Client: How does a binder grip a helical surface where acidic side chains crowd together beside flatter, greasier patches? The target is a hemerythrin-like domain-containing protein from Caenispirillum salinarum, with this sequence: MSQDVYELMRRDHAFILAGIEQILEHTNGDTARRVKHFRDVKQTFDTLQNFEEQEFYPAARRATGLDAEIDDDMEALDEARGILTSMDGLSPESSEFMEAAQRLHANFRWHADHEERALWNQAKEKLPHETVQKLGDEYARRKGLPLT

The starting design is a 94-residue minibinder: MKLDDDMYNLKDRKKGLVVRGPLSYGGKYYVQVRSKNKEIFEEAKKILEKNGFRDYKEVHQRGALYLYFIFDRREDFERAIDVLEEFVEELSKR

The two are predicted to dock like this:
């Protein structure tokens, strides 16, 4: 049984947002916890962005023709990537790191909400069932999840 | 462009200005102003500063210019959005 690609992506949207929120809520200089959450966010974001750009968006574009909406979602991913890259060069103890985490949260929350609202309803309607199953299997594989 | 409770999106893509009013989190309200057009970006910045909005972070990233505001009060967020809506409406008439 294939995993639901939309549920997998929604879970990763939630995981990324929760991880950023953990960074923002640790105000007492707990650097090790910030580093852990930042690493987990980056890893999950990398997997999500690569999957969406290599597999999901090409399929959704062919099925829906929603070029502008997909371009907006890709732009937001690129913006989030830039913020993440900038954070690699910042001390996790710094106010600059925390400010970047705030911007990352706002940017990624916008991306997740826009994609779920503007794209997924049409993608669910237009993508063939077999294509959705293949996408779910591929995302699960990239995540290291069991395929059923 | 209508403002909803959790997300705001105001665009003039032809003049290269995007305003995204993000989500409240932790009792704070976030606004992003983005442009790849330096003249338009500086105009937006000046209008915001004229209206008392000076506590921002300016970021240059991947060929775009950004202003990030974080407000503690919804009223301040709403005032900033009103200023930006007027600016975007003016831009649309150029």
């Amino acid at each position: 049984m294939s995993q639901d690609v939309y549920e997998l992506m929604r879970r990763d949207h939630a995981f990324i947002l929760a991880g950023i929120e953990q960074i923002l809520e640790h105000t007492n200089g707990d650097t090790a916890r910030r580093v852990k959450h930042f690493r987990d966010v980056k890893q999950t974001f990398d997997t999500l962005q690569n999957f969406e750009e290599q597999e999901f968006y090409p399929a959704a574009r062919r099925a829906t023709g929603l070029d502008a909406e997909i371009d907006d979602d890709m732009e937001a991913l690129d913006e989030a990537r830039g913020i993440l890259t900038s954070m690699d060069g910042l001390s996790p103890e710094s106010s600059e790191f925390m400010e970047a985490a705030q911007r990352l949260h706002a940017n990624f929350r916008w991306h997740a909400d826009h994609e779920e609202r503007a794209l997924w309803n049409q993608a669910k309607e237009k993508l063939p069932h077999e294509t959705v199953q293949k996408l779910g299997d591929e995302y699960a594989r990239r995540k290291g999840l069991p395929l059923t | 462009m209508k403002l909803d409770d959790d997300m705001y999106n105001l665009k003039d893509r032809k003049k290269g200005l995007v305003v995204r009013g993000p989500l409240s989190y932790g009792g704070k309200y976030y606004v992003q102003v983005r442009s790849k057009n330096k003249e338009i970006f500086e105009e937006a910045k000046k209008i915001l500063e004229k209206n008392g909005f000076r506590d921002y972070k300016e970021v240059h990233q991947r060929g775009a210019l950004y202003l990030y505001f974080i407000f503690d009060r919804r009223e301040d967020f709403e005032r900033a959005i009103d200023v930006l809506e007027e600016f975007v409406e003016e831009l649309s008439k150029r």

Consultant: It meets those helices mostly with its strands. The target offers an acidic stretch at D72, E75, D78 and E79, a patch around A106 and W110, and another around L24 and H105. All the structures and outcomes here come from computer models, with no experimental test behind them.

Client: Each mutant carries one swap in the binder and is compared with the running best, initially the starting design. What does Y30->I do?

Consultant: Predicted binding hardly changes, so Y30 stays. From the fourth strand, tyrosine rests against the target's Q102 and A106, and isoleucine reaches both. Nonpolar bulk seems to serve without a ring or hydroxyl.

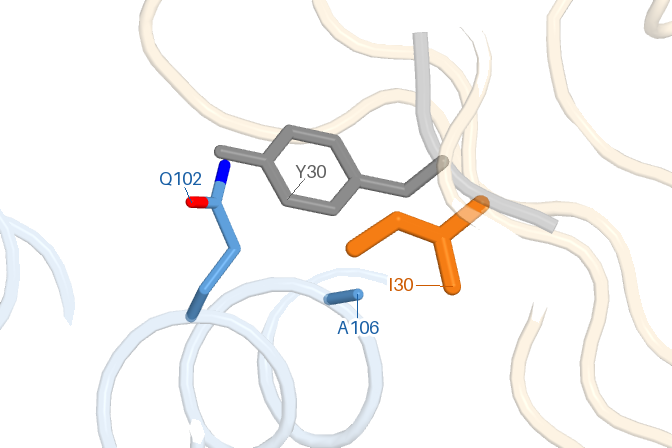
Y30->I beside the target's Q102 and A106, with the old side chain gray, the new one orange and target residues blue. These views use one predicted model apiece and draw its polar contacts as dashes; a bond that most other predictions lack is treated as absent in the text.

Client: And R20->M, on the third strand?

Consultant: That mutant comes out behind in the prediction and is dropped. Arginine forms salt bridges with the target's E75 and E79 while lying against W110. Methionine is long but uncharged, so it cannot replace those bridges. The mutant has no reliable modelled pose, which leaves its contacts unknown.

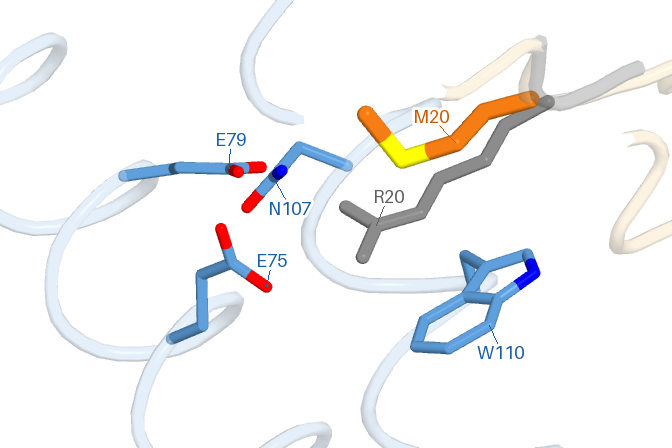
R20->M laid onto the earlier design's pose, near the target's E75, E79 and W110.

Client: What about Q61->L?

Consultant: The prediction is level, and Q61 remains. On the fifth strand, glutamine hydrogen-bonds to the target's backbone at E79 and I83 and touches G82. Leucine gives up the bonds but sits against G82 and I83, so nonpolar contact may compensate.

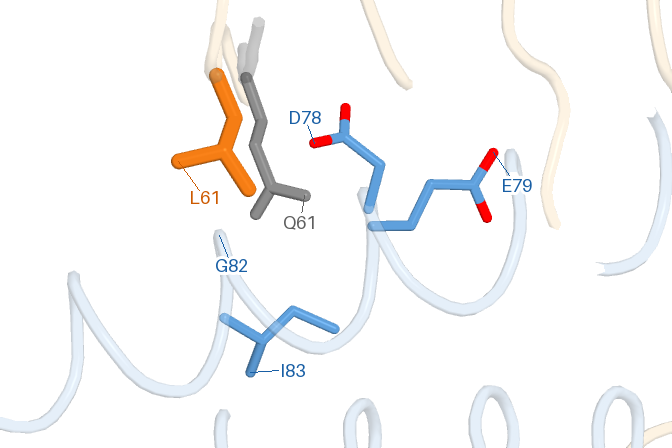
Q61->L with the target's E79, G82 and I83.

Client: How does R20->N fare?

Consultant: It is predicted to weaken binding, so arginine stays. Asparagine still touches the target's W110 but makes neither salt bridge. The binder's R34 also loses its bridge to E79, and its K57 comes near the target's like-charged R103, although the binder's Y68 gains a hydrogen bond to E79. Both neutral replacements fall behind, suggesting that this position needs positive charge.

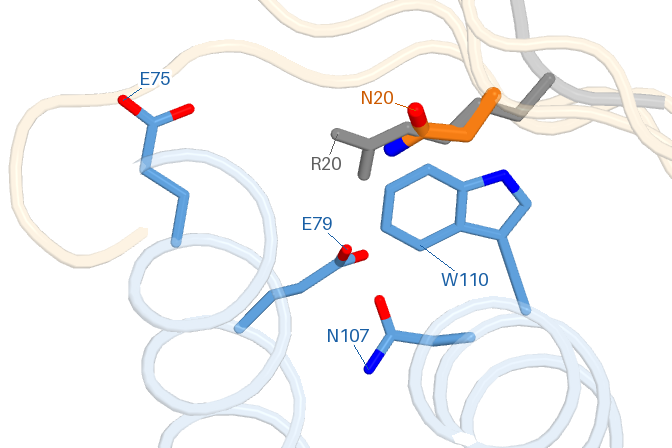
R20->N with the target's E75, E79 and W110.

Client: Suppose we take Q61->N?

Consultant: Predicted binding holds steady, and the swap is not adopted. The shorter amide trades glutamine's contacts for a hydrogen bond to the target's E79. The binder's Y68 also bonds to E79, while its R20 and R34 lose their bridges to it. That glutamate appears able to change partners at little net cost.

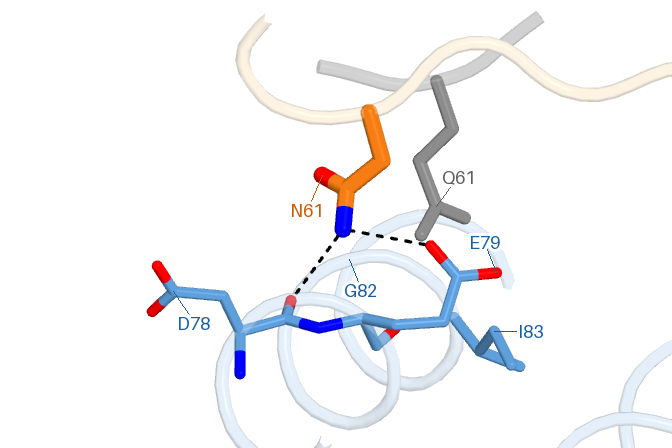
Q61->N near the target's E79, G82 and I83.

Client: What happens with R13->K, in a loop?

Consultant: It comes out neither ahead nor behind in the prediction, leaving R13 in place. Arginine bridges to the target's D72 and E75, whereas lysine only grazes its A68, and the binder's R34 settles against E75. Those loop bridges seem dispensable, perhaps because other basic residues already serve both acids.

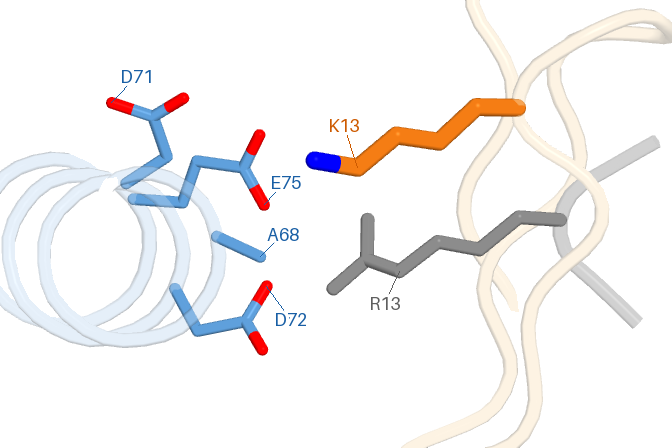
R13->K near the target's A68, D72 and E75.

Client: And Y68->L, on the sixth strand?

Consultant: This swap is predicted to diminish binding and is set aside. The binder's tyrosine lies against the target's R103. With leucine the model finds no dependable arrangement of the complex, so there are no new contacts to explain the loss.

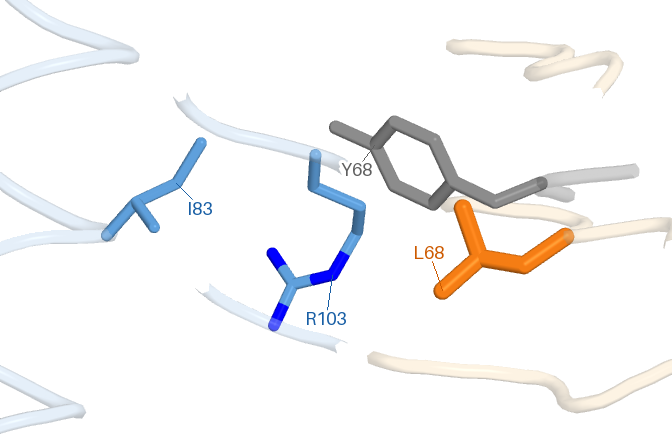
Y68->L with the target's I83 and R103.

Client: What about Y68->N?

Consultant: The prediction shows no real difference, and tyrosine is retained. Asparagine also rests on the target's R103. Elsewhere, the binder's R13 bonds to the backbone of the target's A68 and its L23 meets A106, while the R20 bridge to E75 and the R34 bridge to E79 disappear. A ring seems unnecessary. Tyrosine and asparagine share a polar group that leucine lacks, which may matter beside a charged residue.

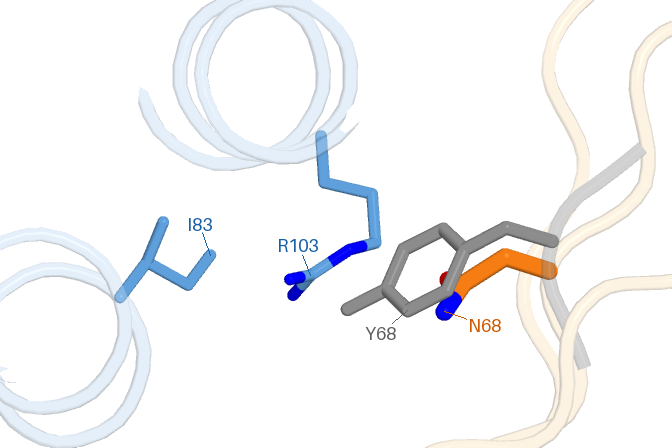
Y68->N with the target's I83 and R103.

Client: How does Y25->W do?

Consultant: It ties in the prediction, so the running best is unchanged. The binder's third-strand tyrosine covers the target's E21, L24, E25 and H105, and hydrogen-bonds to E25. Tryptophan covers the same four and bonds to E21 instead. The larger ring fits without apparent benefit.

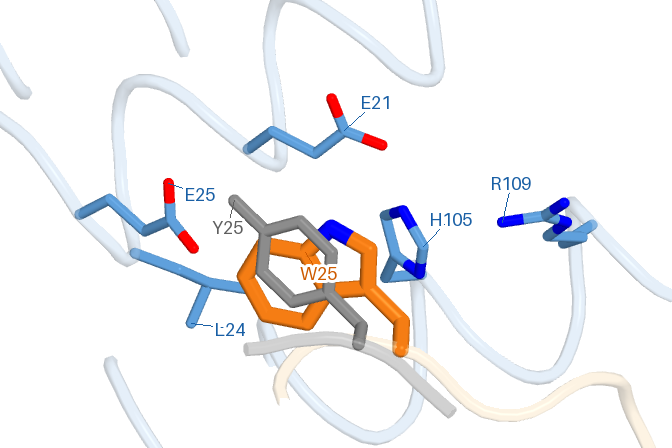
Y25->W against the target's E21, L24, E25 and H105.

Client: And V18->S, on that same strand?

Consultant: This mutant comes out ahead in the prediction and becomes the running best. Neither valine nor serine touches the target consistently, so direct contacts don't explain the gain. The binder's K11 gains a salt bridge to the target's E75 and its R34 leans on that residue, while its R62 leaves D78. A small polar side chain may help its neighbors settle around the acids.

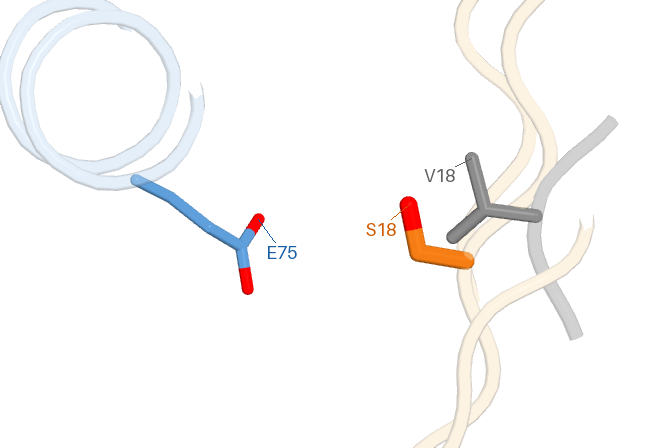
V18->S near the target's E75.

Client: With S18 in place, what does Y25->F do?

Consultant: Binding is predicted to stay much the same, and Y25 is kept. In this background tyrosine contacts the target's E21, L24 and H105. Phenylalanine contacts those and the target's E25, so the hydroxyl appears to add little.

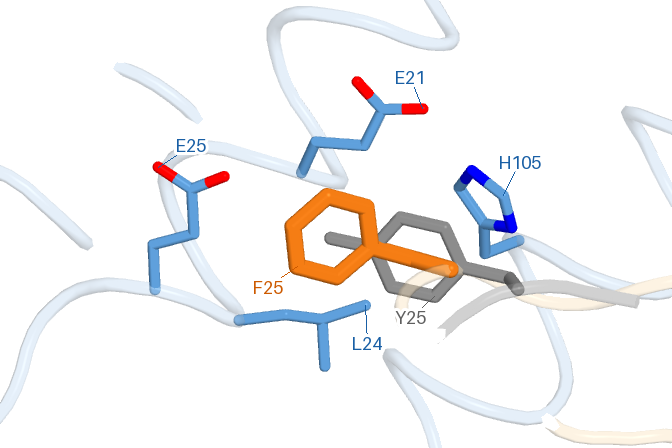
Y25->F against the target's E21, L24, E25 and H105.

Client: What about Q32->R, on the fourth strand?

Consultant: It is predicted to boost binding greatly, and it joins S18 in the running best. Glutamine offers one hydrogen bond to the target's E79. Arginine lies against E79 and forms salt bridges with both it and E75. The binder's R20 and R34 give up their bridges to E79, and its K57 goes from bridging the target's E99 to simply touching it. Meanwhile, the binder's S18 bonds to E75 and its R62 returns to D78. The likely lesson is that one well-placed charge spanning two acids can outweigh several bridges elsewhere.

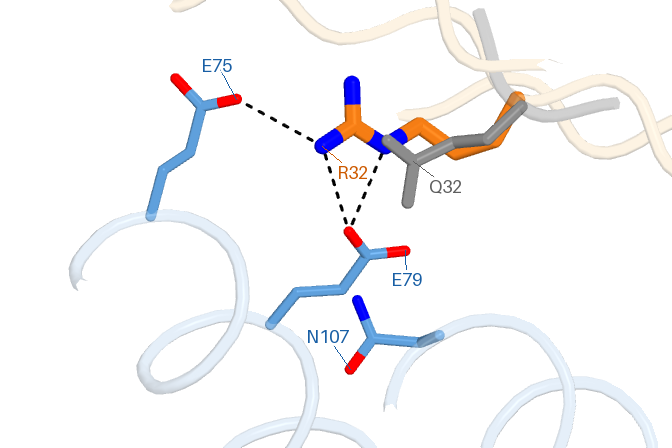
Q32->R with the target's E75 and E79.

Client: How does R62->N turn out?

Consultant: It falls behind in the prediction and is not carried forward. The binder's loop arginine now lies along the target's D78, R81 and G82, with a salt bridge to D78. Asparagine makes no lasting contact. The binder also loses L3's contact with the target's H114, and the hydrogen bonds from N9 to D72 and S18 to E75. This loop may help seat the wider interface.

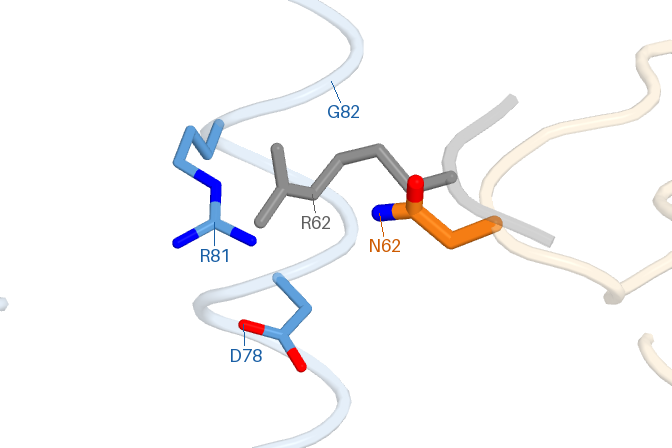
R62->N near the target's D78, R81 and G82.

Client: And R62->Q?

Consultant: Glutamine is predicted to weaken binding too, so R62 stays. It only brushes the target's D78, and the binder's L3 and K57 lose touch with H114 and E99, respectively. Both amides are shorter than arginine and neutral, so reach, charge or both could be responsible.

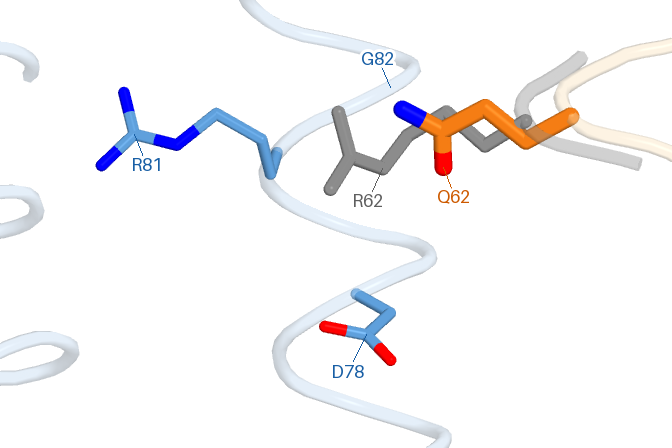
R62->Q near the target's D78, R81 and G82.

Client: What does P22->N do on the third strand?

Consultant: The swap is predicted to strengthen binding, and the running best takes it on. Proline simply sits against the target's A106. Asparagine hydrogen-bonds to that residue's backbone and rests on W110. The binder's S24 also meets A106, while its L23 stops leaning on R109. The new contacts may help, as may removing proline, which restricts a strand's shape and lacks a backbone NH.

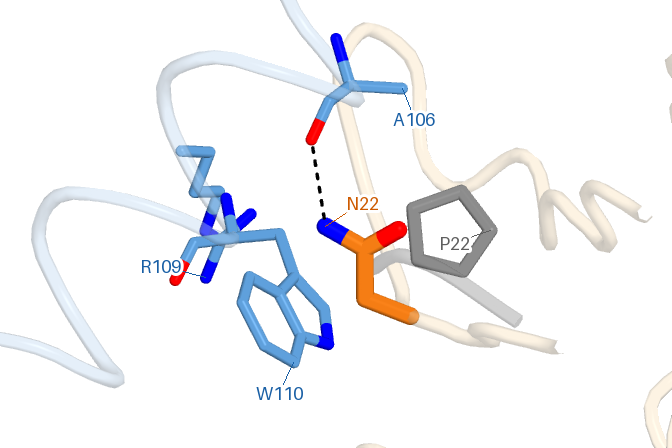
P22->N with the target's A106, R109 and W110.

Client: From there, what about N22->I?

Consultant: The two are about even in the prediction, and N22 remains. Isoleucine replaces the hydrogen bond with nonpolar contact across the target's A106, R109 and W110. The binder's L3 gains a backbone hydrogen bond to R117, and its Y25 loses one to H105. Asparagine's own bond therefore looks replaceable. What the two residues share is reaching W110 and being free of proline's constraints.

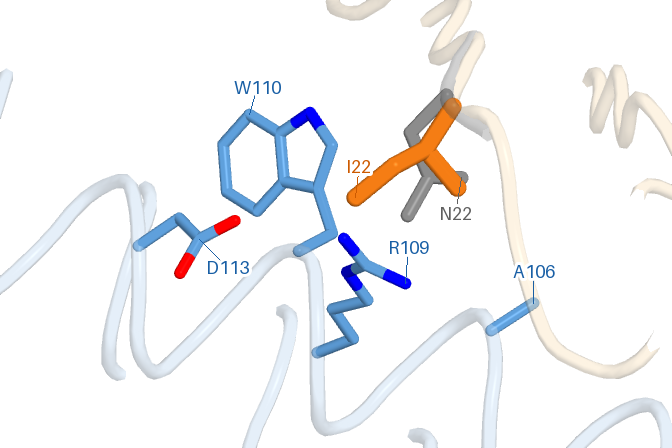
N22->I with the target's A106, R109 and W110.

Client: And next door, L23->E?

Consultant: Predicted binding barely moves, so leucine is kept. Either residue hydrogen-bonds through its backbone to the target's R109. Glutamate forms no salt bridge with that arginine, and a main-chain contact presumably cares little which side chain is attached.

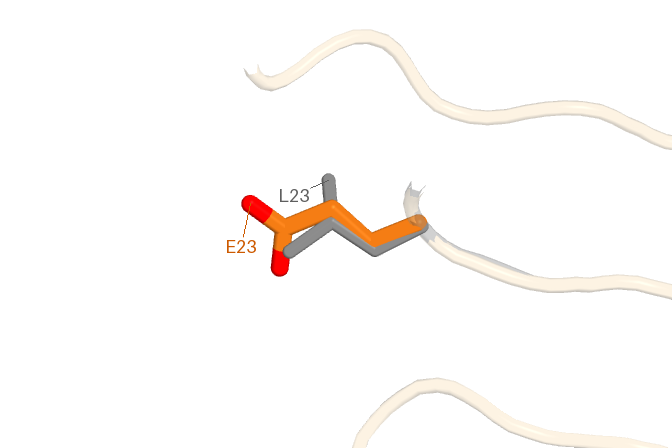
L23->E, with no target residue close enough to be drawn.

Client: How does Y25->Q fare?

Consultant: It leaves predicted binding about where it is and is not adopted. Glutamine still covers the target's E21, L24 and H105, though tyrosine's backbone hydrogen bond to H105 is gone. Even the ring seems optional here.

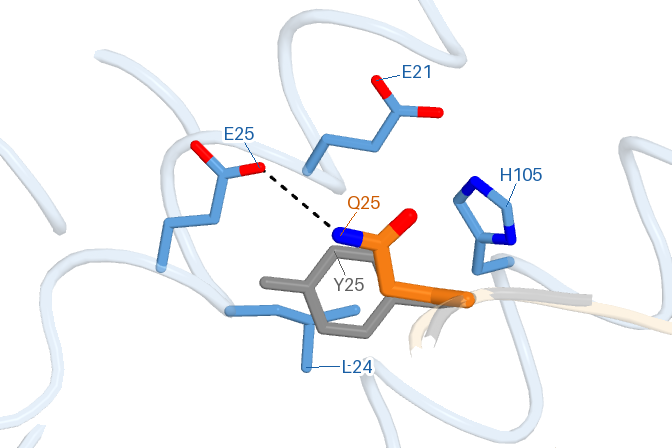
Y25->Q against the target's E21, L24 and H105.

Client: Which design is best overall?

Consultant: The one combining V18->S, Q32->R and P22->N. It comes out far ahead of the start in the prediction, with a confidently modelled interface. Its sequence is: MKLDDDMYNLKDRKKGLSVRGNLSYGGKYYVRVRSKNKEIFEEAKKILEKNGFRDYKEVHQRGALYLYFIFDRREDFERAIDVLEEFVEELSKR

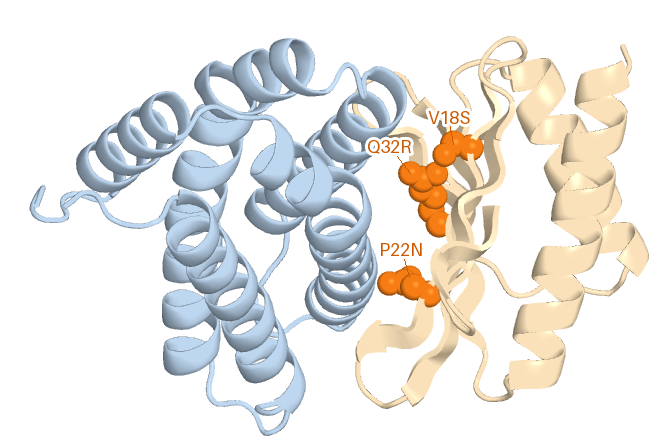
The whole final complex, with the target pale blue, the binder pale orange and the side chains that differ from the start as orange spheres.

Client: So what does this target want from a binder?

Consultant: The predictions favor well-placed arginines along its acidic stretch: binder R32 spanning E75 and E79, R20 between E75 and W110, and R62 reaching D78. Nearby, they prefer serine to valine at binder position 18. Against the target's A106 and W110, they favor asparagine or isoleucine at position 22, and beside its R103, tyrosine or asparagine at binder position 68. Binder positions 13, 23, 25, 30 and 61 tolerate the alternatives tried, with no clear gain. The choices they disfavor are neutral replacements for the binder's R20 or R62, proline at 22 and leucine at 68.